# Substitutions in a minibinder against a Mytilus fibrinogen-domain protein

The target was a fibrinogen C-terminal domain-containing protein from Mytilus.

Target sequence: MYNKVFQRIYDGSENFLRGWHLYEDGFGDINGEFWIGNKYLHILTQVPTELRIDLMAWDNEKRYAKYSSFVIGDAESKYTLSVDRFSGDAGDGLDYHHGQKFSTFDQDNTKTGTKCAARNKGAWWYSNCSYSSLNGEYLKTNGRADENMGINWEKFNGDYYSLKSASMMLRRKT

Starting minibinder: DEEWFYELIDEAFEEVFETFGETLEVYTALLLFVDSVELGFDEGDDSYTEEEFEEAFKEFVEEMEQ

Backbone model:
Amino acid sequence: MYNKVFQRIYDGSENFLRGWHLYEDGFGDINGEFWIGNKYLHILTQVPTELRIDLMAWDNEKRYAKYSSFVIGDAESKYTLSVDRFSGDAGDGLDYHHGQKFSTFDQDNTKTGTKCAARNKGAWWYSNCSYSSLNGEYLKTNGRADENMGINWEKFNGDYYSLKSASMMLRRKT
Amino acid sequence: DEEWFYELIDEAFEEVFETFGETLEVYTALLLFVDSVELGFDEGDDSYTEEEFEEAFKEFVEEMEQ
Repeated sequence: MYNKVFQRIYDGSENFLRGWHLYEDGFGDINGEFWIGNKYLHILTQVPTELRIDLMAWDNEKRYAKYSSFVIGDAESKYTLSVDRFSGDAGDGLDYHHGQKFSTFDQDNTKTGTKCAARNKGAWWYSNCSYSSLNGEYLKTNGRADENMGINWEKFNGDYYSLKSASMMLRRKT
Repeated sequence: DEEWFYELIDEAFEEVFETFGETLEVYTALLLFVDSVELGFDEGDDSYTEEEFEEAFKEFVEEMEQ
């Protein structure tokens, strides 16, 4: 099974505050920071697929989350996230986001119109709003951040902490 | 046992990046290719061969050249 990295953020060289169409098509540098594109995540998750997320804090502590089921819906569904069977030592940061549509600053697909993407300067499967957000503004603050700003995984350092790095990858299940 | 298959995938990445560039578009095409050959490898139940991989890879490269 080959691990297919689809998101990487670690130094802020790439602007992740992008609109709907760039999140659909992908952006960035595959040798640096990038998002592969929601339309490709949909295609790549139509077979049984595992998600892995690697996180690093500013003290270089590393944690991970794995989901034995990972599916991204089509464009009509607004690339709805489906995840199941969590494991790992980062805590489950996607349980709240299961079943949520993807939102960008210029397309709020949240059920309540909360404009989470615009408020938090990110792009994610927001609800009202999040327990994780890995496509947020990269903050070079040695960790401390305003509530839900930056790169967050609530169960790993809380809501007032922006992580040093994150990456997301998928692999086909046998 | 699976080592040869993943070595061929690594070689495919190297060859395609060298030939077509290290762009997001090329990477995405490679991931879709990898997905397709992994399906064949799993369905082959140990009967999938290096020759089958090489034929699939040749077809992929020809499509990229178009």

All structures were predicted, and every statement about binding rests on computed assessments of their interfaces, not on measurements.

## Trial 1: Y6→F, F13→M and Y27→H

In the binder's first helix, Y6 hydrogen-bonded to the backbone of target M1, and both Y6 and F13 lay against target Y2. In the second helix, Y27 hydrogen-bonded to the backbone of target V5 and contacted target I30, F34 and I36.

The substitutions were predicted to weaken binding greatly, and the starting design remained the template. Both hydrogen bonds disappeared, M13 only grazed Y2, and H27 retained just I30. These losses probably added up, but their shares could not be separated.

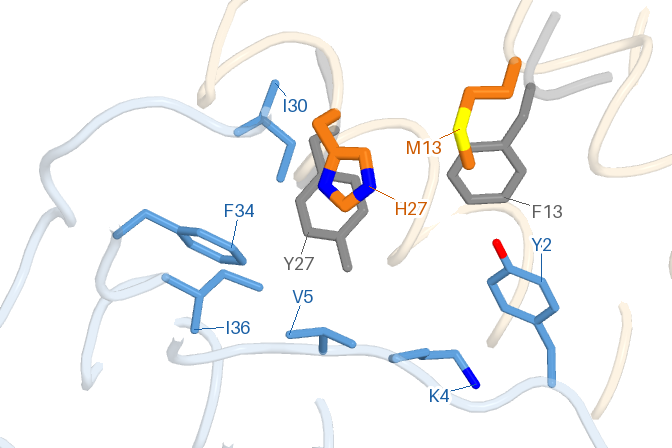
Y27→H and F13→M near target Y2, V5, I30, F34 and I36, with old side chains in gray, new ones in orange and target residues in blue. The close-ups each come from a single predicted structure, whose polar contacts are dashed; the description keeps to bonds found in a majority of the models.

## Trial 2: E22→N

Binder E22, in the loop between the helices, hydrogen-bonded to target N31.

Predicted binding was essentially unchanged, so the template stood. N22 kept the hydrogen bond, suggesting that this contact needed a polar group but no charge.

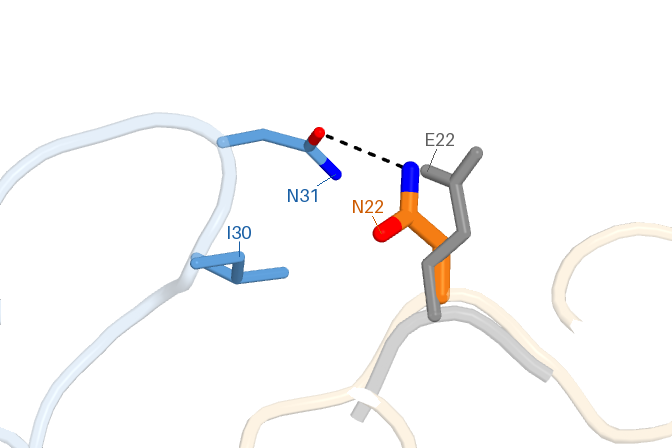
E22→N beside target I30 and N31.

## Trial 3: E38→K

Binder E38, in the second helix, formed a salt bridge with target K4 and a hydrogen bond to the backbone of target Y2.

The charge reversal was predicted to weaken binding sharply and was discarded. The binder shifted, K38 lay against target I43, and the first helix lost contacts with target M1 and Y2. Repulsion from K4 in place of attraction probably drove the displacement.

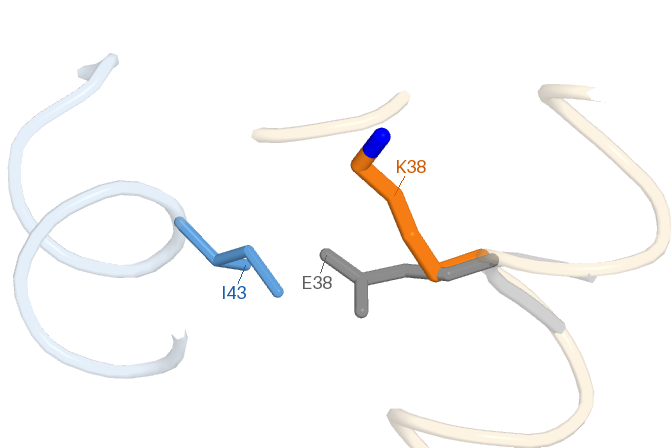
E38→K with target I43, the old binder superimposed on the new pose.

## Trial 4: L31→V

Binder L31, midway along the second helix, rested against target K4.

Valine was predicted to strengthen binding, and this variant became the template. V31 kept K4 and also reached target L44. The shorter, branched side chain may have let the helix sit more snugly on the target.

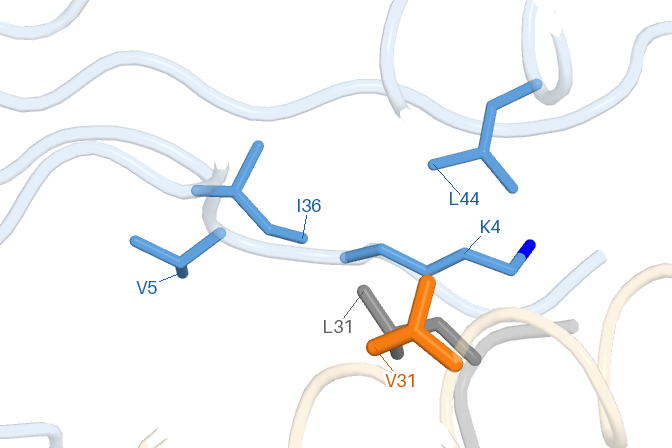
L31→V among target K4, V5, I36 and L44.

## Trial 5: Y6→E, Y27→I and D35→Y

Binder Y6 hydrogen-bonded to the backbone of target M1, and Y27 bonded to that of target V5 while contacting I30, F34 and I36. Binder D35, in the second helix, touched target L44.

Predicted binding weakened severely, and the variant was dropped. No reliable complex emerged. Isoleucine lacks tyrosine's reach and hydroxyl, making position 27 a plausible cause, though the other substitutions may have contributed.

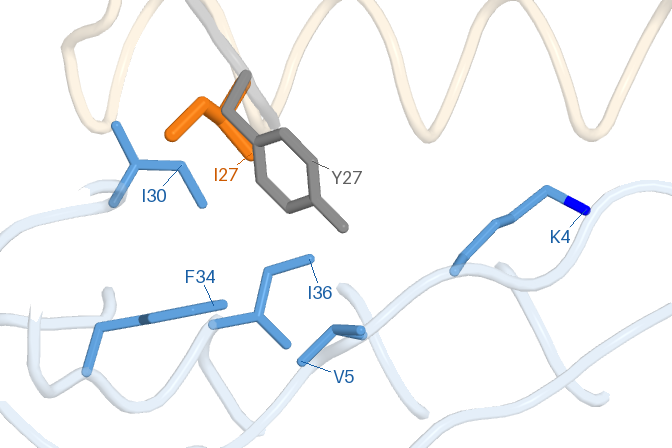
Y27→I near target V5, I30, F34 and I36, with the variant placed on the template's pose.

## Trial 6: T23→I, Y27→F and D42→W

Binder loop residue T23 grazed target I30, and Y27 held the backbone of target V5 and the neighboring hydrophobic residues. Binder D42, late in the second helix, touched target M1 and formed a salt bridge with target R172.

The set was rejected because it was predicted to weaken binding substantially. The binder's placement became uncertain. Removing both the hydroxyl at 27 and the charge at 42 may have left too few polar anchors.

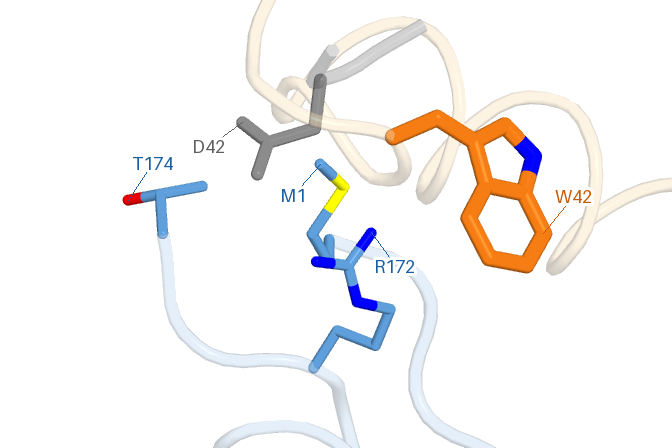
D42→W near target M1, R172 and T174, with the variant overlaid on the template's pose.

## Trial 7: D35→N

Binder D35 lay against target L44 without forming a salt bridge.

The amide left predicted binding about the same and was not adopted. N35 still touched L44, and binder L24 picked up target I30. The negative charge appeared dispensable here.

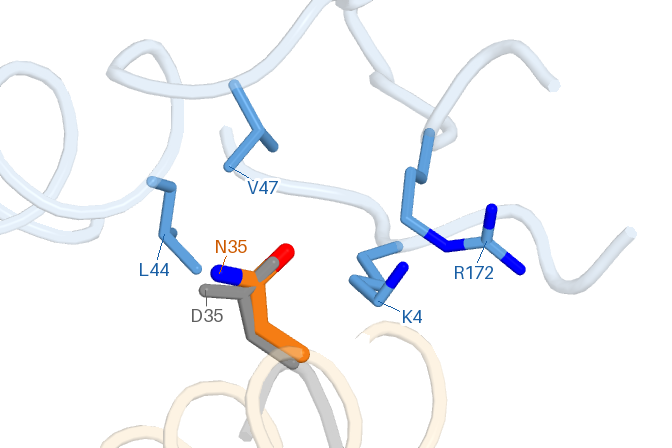
D35→N with target K4, L44, V47 and R172.

## Trial 8: D35→E

This substitution lengthened the acidic binder side chain that touched target L44.

There was no appreciable change in predicted binding, and the template was retained. E35 contacted L44, and binder L24 again gained target I30. The extra methylene brought no new salt bridge, which may explain the indifference.

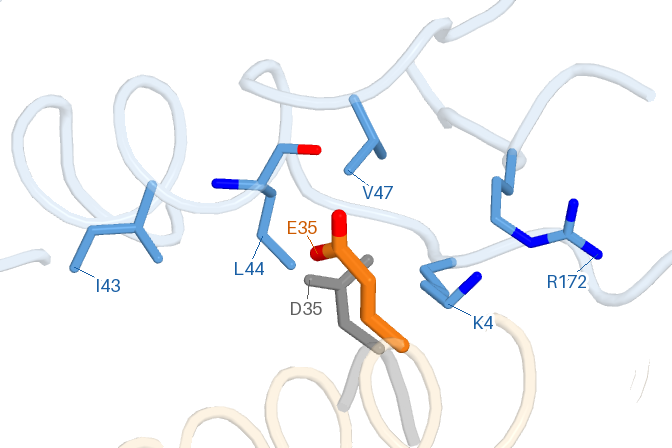
D35→E with target K4, I43, L44, V47 and R172.

## Trial 9: E22→Y, L32→F and F41→L

Binder E22 hydrogen-bonded to target N31. In the second helix, L32 nestled against Y40, I43 and L44 of a target helix, while F41 brushed target M1.

Together the substitutions were predicted to weaken binding, and none was kept. Y22 touched N31 without the hydrogen bond, F32 had the same partners as leucine, and L41 made no lasting contact. The lost bond or a poorer fit of the ring at 32 could have been responsible.

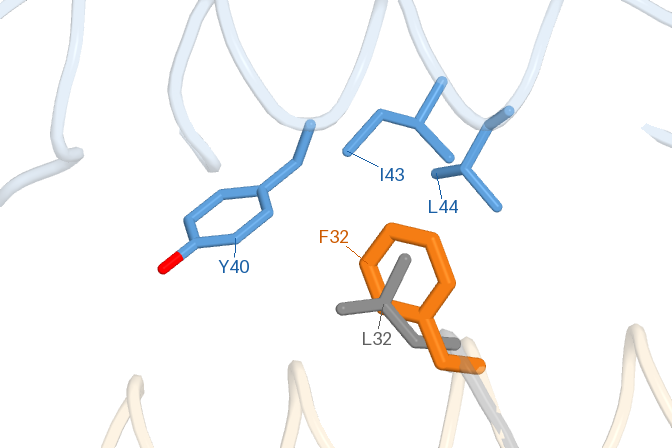
L32→F against target Y40, I43 and L44.

## Trial 10: L24→A

Binder L24, at the start of the second helix, contacted target G26, F27 and F34.

A large weakening of binding was predicted, leaving the template in place. A24 only skimmed target G28 and I30. A methyl group was probably too short to fill the hydrophobic space that leucine had occupied.

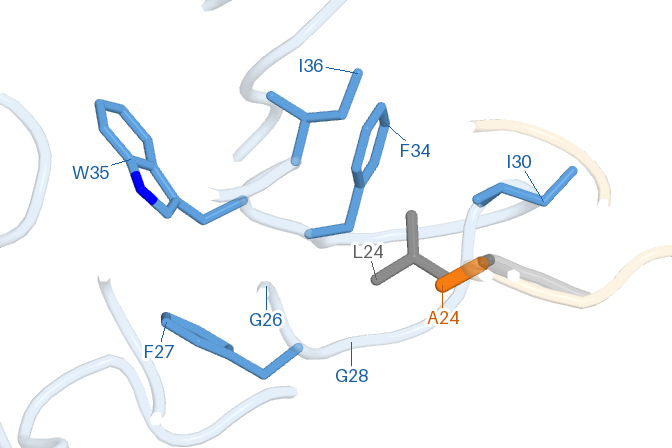
L24→A near target G26, F27, G28, I30 and F34.

## Trial 11: Y27→R

Binder Y27 combined a hydrogen bond to the backbone of target V5 with packing against target I30, F34 and I36.

Arginine was predicted to weaken binding markedly and was not retained. R27 preserved the hydrogen bond and the I30 contact but lost F34 and I36. Binder F17, E22 and L24 gained contact with I30, while binder D42 lost its salt bridge to target R172. The backbone bond alone was apparently insufficient, and a charged chain probably suited this hydrophobic patch less well than a ring.

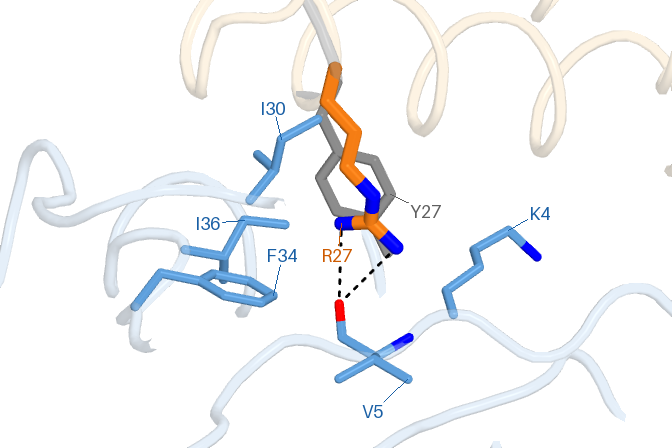
Y27→R with target K4, V5, I30, F34 and I36.

## Trial 12: V31→M, L32→E and F41→R

Binder V31 contacted target K4 and L44, L32 covered target Y40, I43 and L44, and F41 lightly touched target M1.

Predicted binding became far weaker, so the template stayed. No dependable pose was found. A carboxylate facing the hydrophobic target helix was a likely liability, although extra length at 31 or positive charge at 41 could also have interfered.

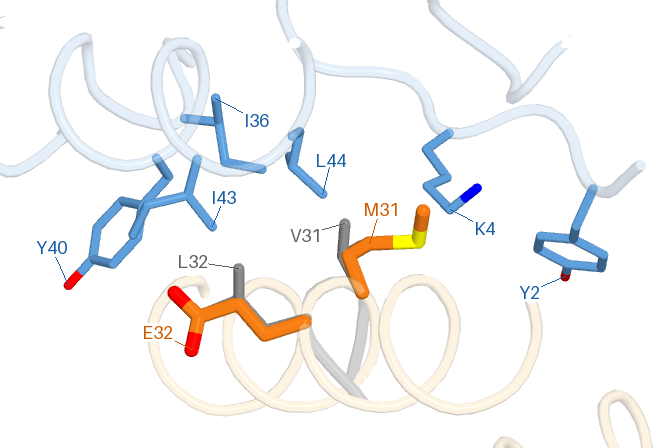
V31→M and L32→E near target K4, Y40, I43 and L44, with the variant set on the template's pose.

## Trial 13: F13→A, T28→I and D35→N

Binder F13 rested on target Y2. In the second helix, T28 contacted target I36 and Y40, and D35 touched target L44.

The combination was predicted to strengthen binding, and all three substitutions entered the template. I28 and N35 kept their predecessors' partners. Binder A13 and I9 now contacted target M1, while binder I9 and V34 left Y2. Binder Y6 exchanged its hydrogen bond to M1 for one to target R172, which also gained a salt bridge from binder E2.

Alanine may have made room for the target's N-terminus to settle differently, and isoleucine may have suited the I36 and Y40 surface better than polar threonine. D35→N alone had been neutral, pointing to the other substitutions without distinguishing between them.

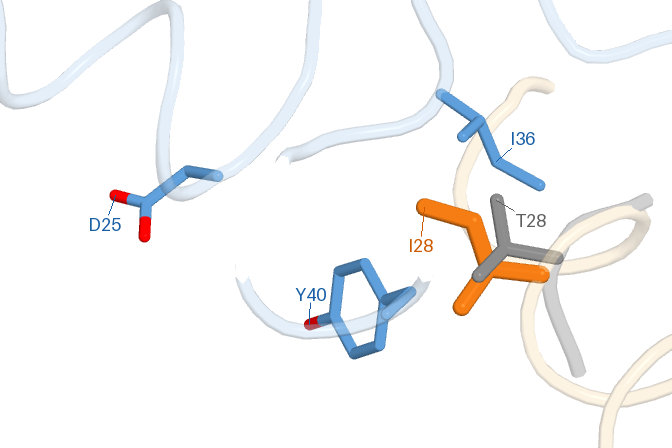
T28→I beside target D25, I36 and Y40.

## Trial 14: L24→F, L30→K and N35→L

All three sites lay in the binder's second helix. L24 contacted target G26, F27, I30 and F34, L30 touched target M1, and N35 touched target L44.

This variant was predicted to weaken binding drastically and was set aside. It had no well-defined position on the target. Crowding at 24 or a charge beside M1 were possible causes, but no substitution was isolated.

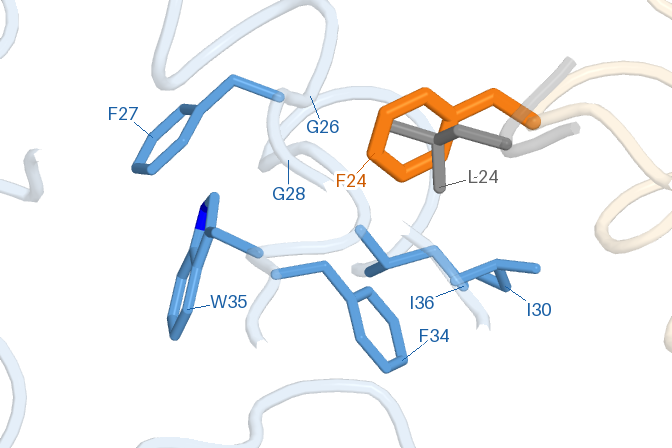
L24→F among target G26, F27, I30, F34, W35 and I36.

## Trial 15: Y6→R, F17→K and E22→Q

Binder Y6 lay against target M1 and Y2 and hydrogen-bonded to target R172. Binder F17, in the first helix, contacted target I30, and E22 bonded to target N31.

Weaker binding was predicted, and the template was kept. Neither R6 nor K17 maintained contact with the target, and Q22 merely brushed I30 and N31. The salt bridge from binder E2 to R172 also vanished. Positive side chains were probably poor replacements for rings that covered nonpolar groups, particularly near R172.

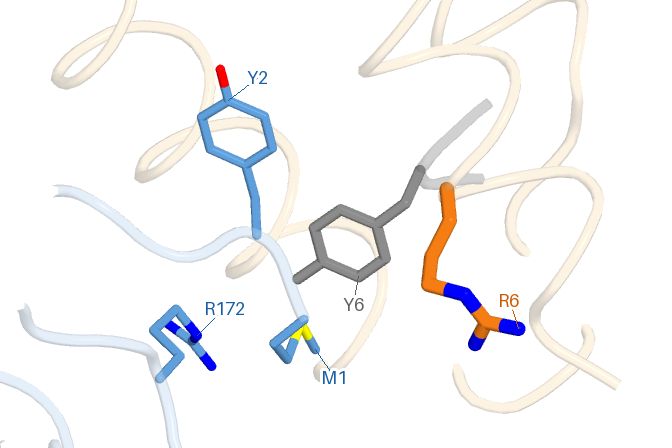
Y6→R near target M1, Y2 and R172.

## Trial 16: Y6→F, L24→F and F41→L

Binder Y6 contacted target M1 and Y2 and hydrogen-bonded to target R172, which binder F41 grazed. Binder L24 sat against target G26, F27, I30 and F34.

The substitutions were predicted to weaken binding considerably and were not carried forward. F6 kept M1 and Y2 but lost the hydrogen bond, and L41 brushed M1. F24 traded target F34 for W35 and I36. Binder E2 lost its salt bridge to R172, and binder I9 and D10 switched from M1 to Y2. A looser hold on R172 and a mismatched ring at 24 may both have mattered.

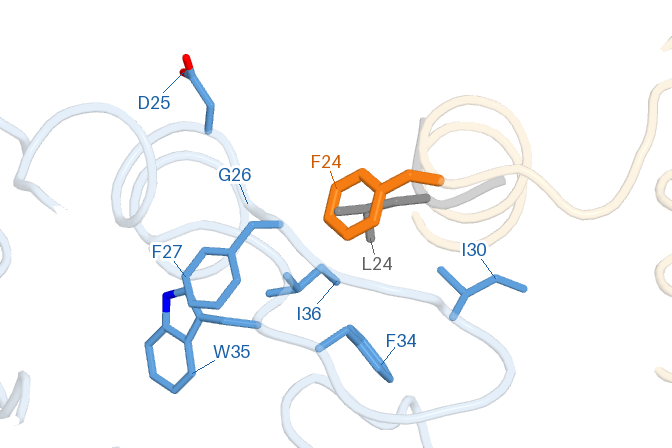
L24→F with target G26, F27, I30, F34, W35 and I36.

## Trial 17: E22→D, Y27→L and E38→V

Binder E22 hydrogen-bonded to target N31, and Y27 bonded to the backbone of target V5 amid I30, F34 and I36. Binder E38 formed a salt bridge with target K4 and touched target R172.

Predicted binding weakened steeply, and the template was unchanged. The complex could not be modelled with any certainty. Losing both Y27 and E38 was the likely cause, since each had proved sensitive when replaced alone.

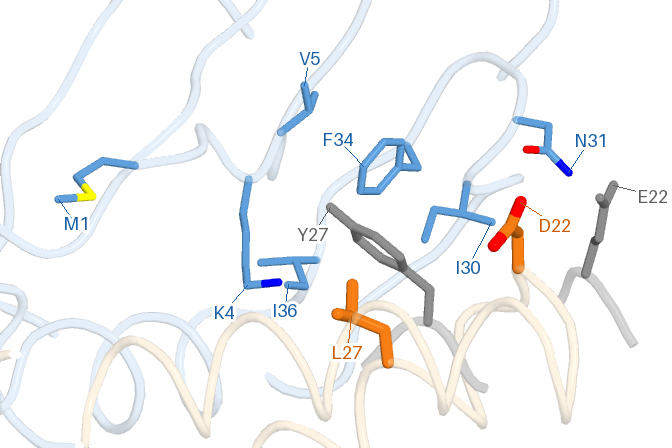
Y27→L and E22→D near target V5, I30, N31, F34 and I36.

## Trial 18: V34→M

Binder V34, in the second helix, contacted target M1 and K4.

Methionine was predicted to weaken binding and was not adopted. M34 kept both partners, but binder Y6 lost its hydrogen bond to target R172 and binder A13 lost M1. The longer side chain may have disturbed the fit of the target's N-terminus against the first helix.

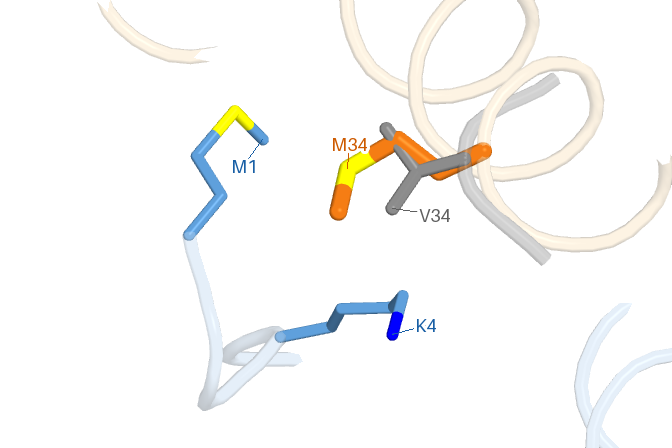
V34→M beside target M1 and K4.

## The best design

The design from trial 13 was the best overall. It carried F13→A, T28→I, L31→V and D35→N, had a well-defined modelled interface, and was predicted to bind much more strongly than the starting design.

Final sequence: DEEWFYELIDEAAEEVFETFGETLEVYIALVLFVNSVELGFDEGDDSYTEEEFEEAFKEFVEEMEQ

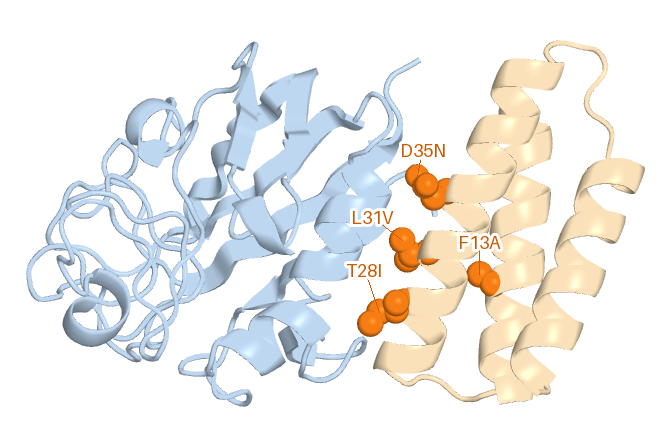
The final complex, with the target in pale blue, the binder in pale orange and side chains differing from the start as orange spheres.

## What the predictions favored

The binder's second helix carried the core of the interface. The predictions favored leucine at 24 against target F27 and F34, tyrosine at 27 to cover target I30, F34 and I36 while bonding to the V5 backbone, and glutamate at 38 opposite target K4. Shrinking L24 to alanine, or placing a positive charge at 27 or 38, was enough to weaken predicted binding greatly. Every variant lacking Y27 fared much worse.

Compact valines were preferred at binder positions 31 and 34, over leucine and methionine respectively. Position 35 accepted aspartate, asparagine or glutamate, and loop position 22 accepted glutamate or asparagine, both bonding to target N31.

Other preferences rested on combined substitutions and were less certain. They pointed to aliphatic residues at binder positions 28 and 32 against target I36, Y40, I43 and L44, a small residue at 13 beside target M1, and binder E2, Y6 and D42 around target R172. The predictions argued against charges on the hydrophobic patches, positive groups facing target K4 or R172, and added bulk where a smaller side chain already fitted.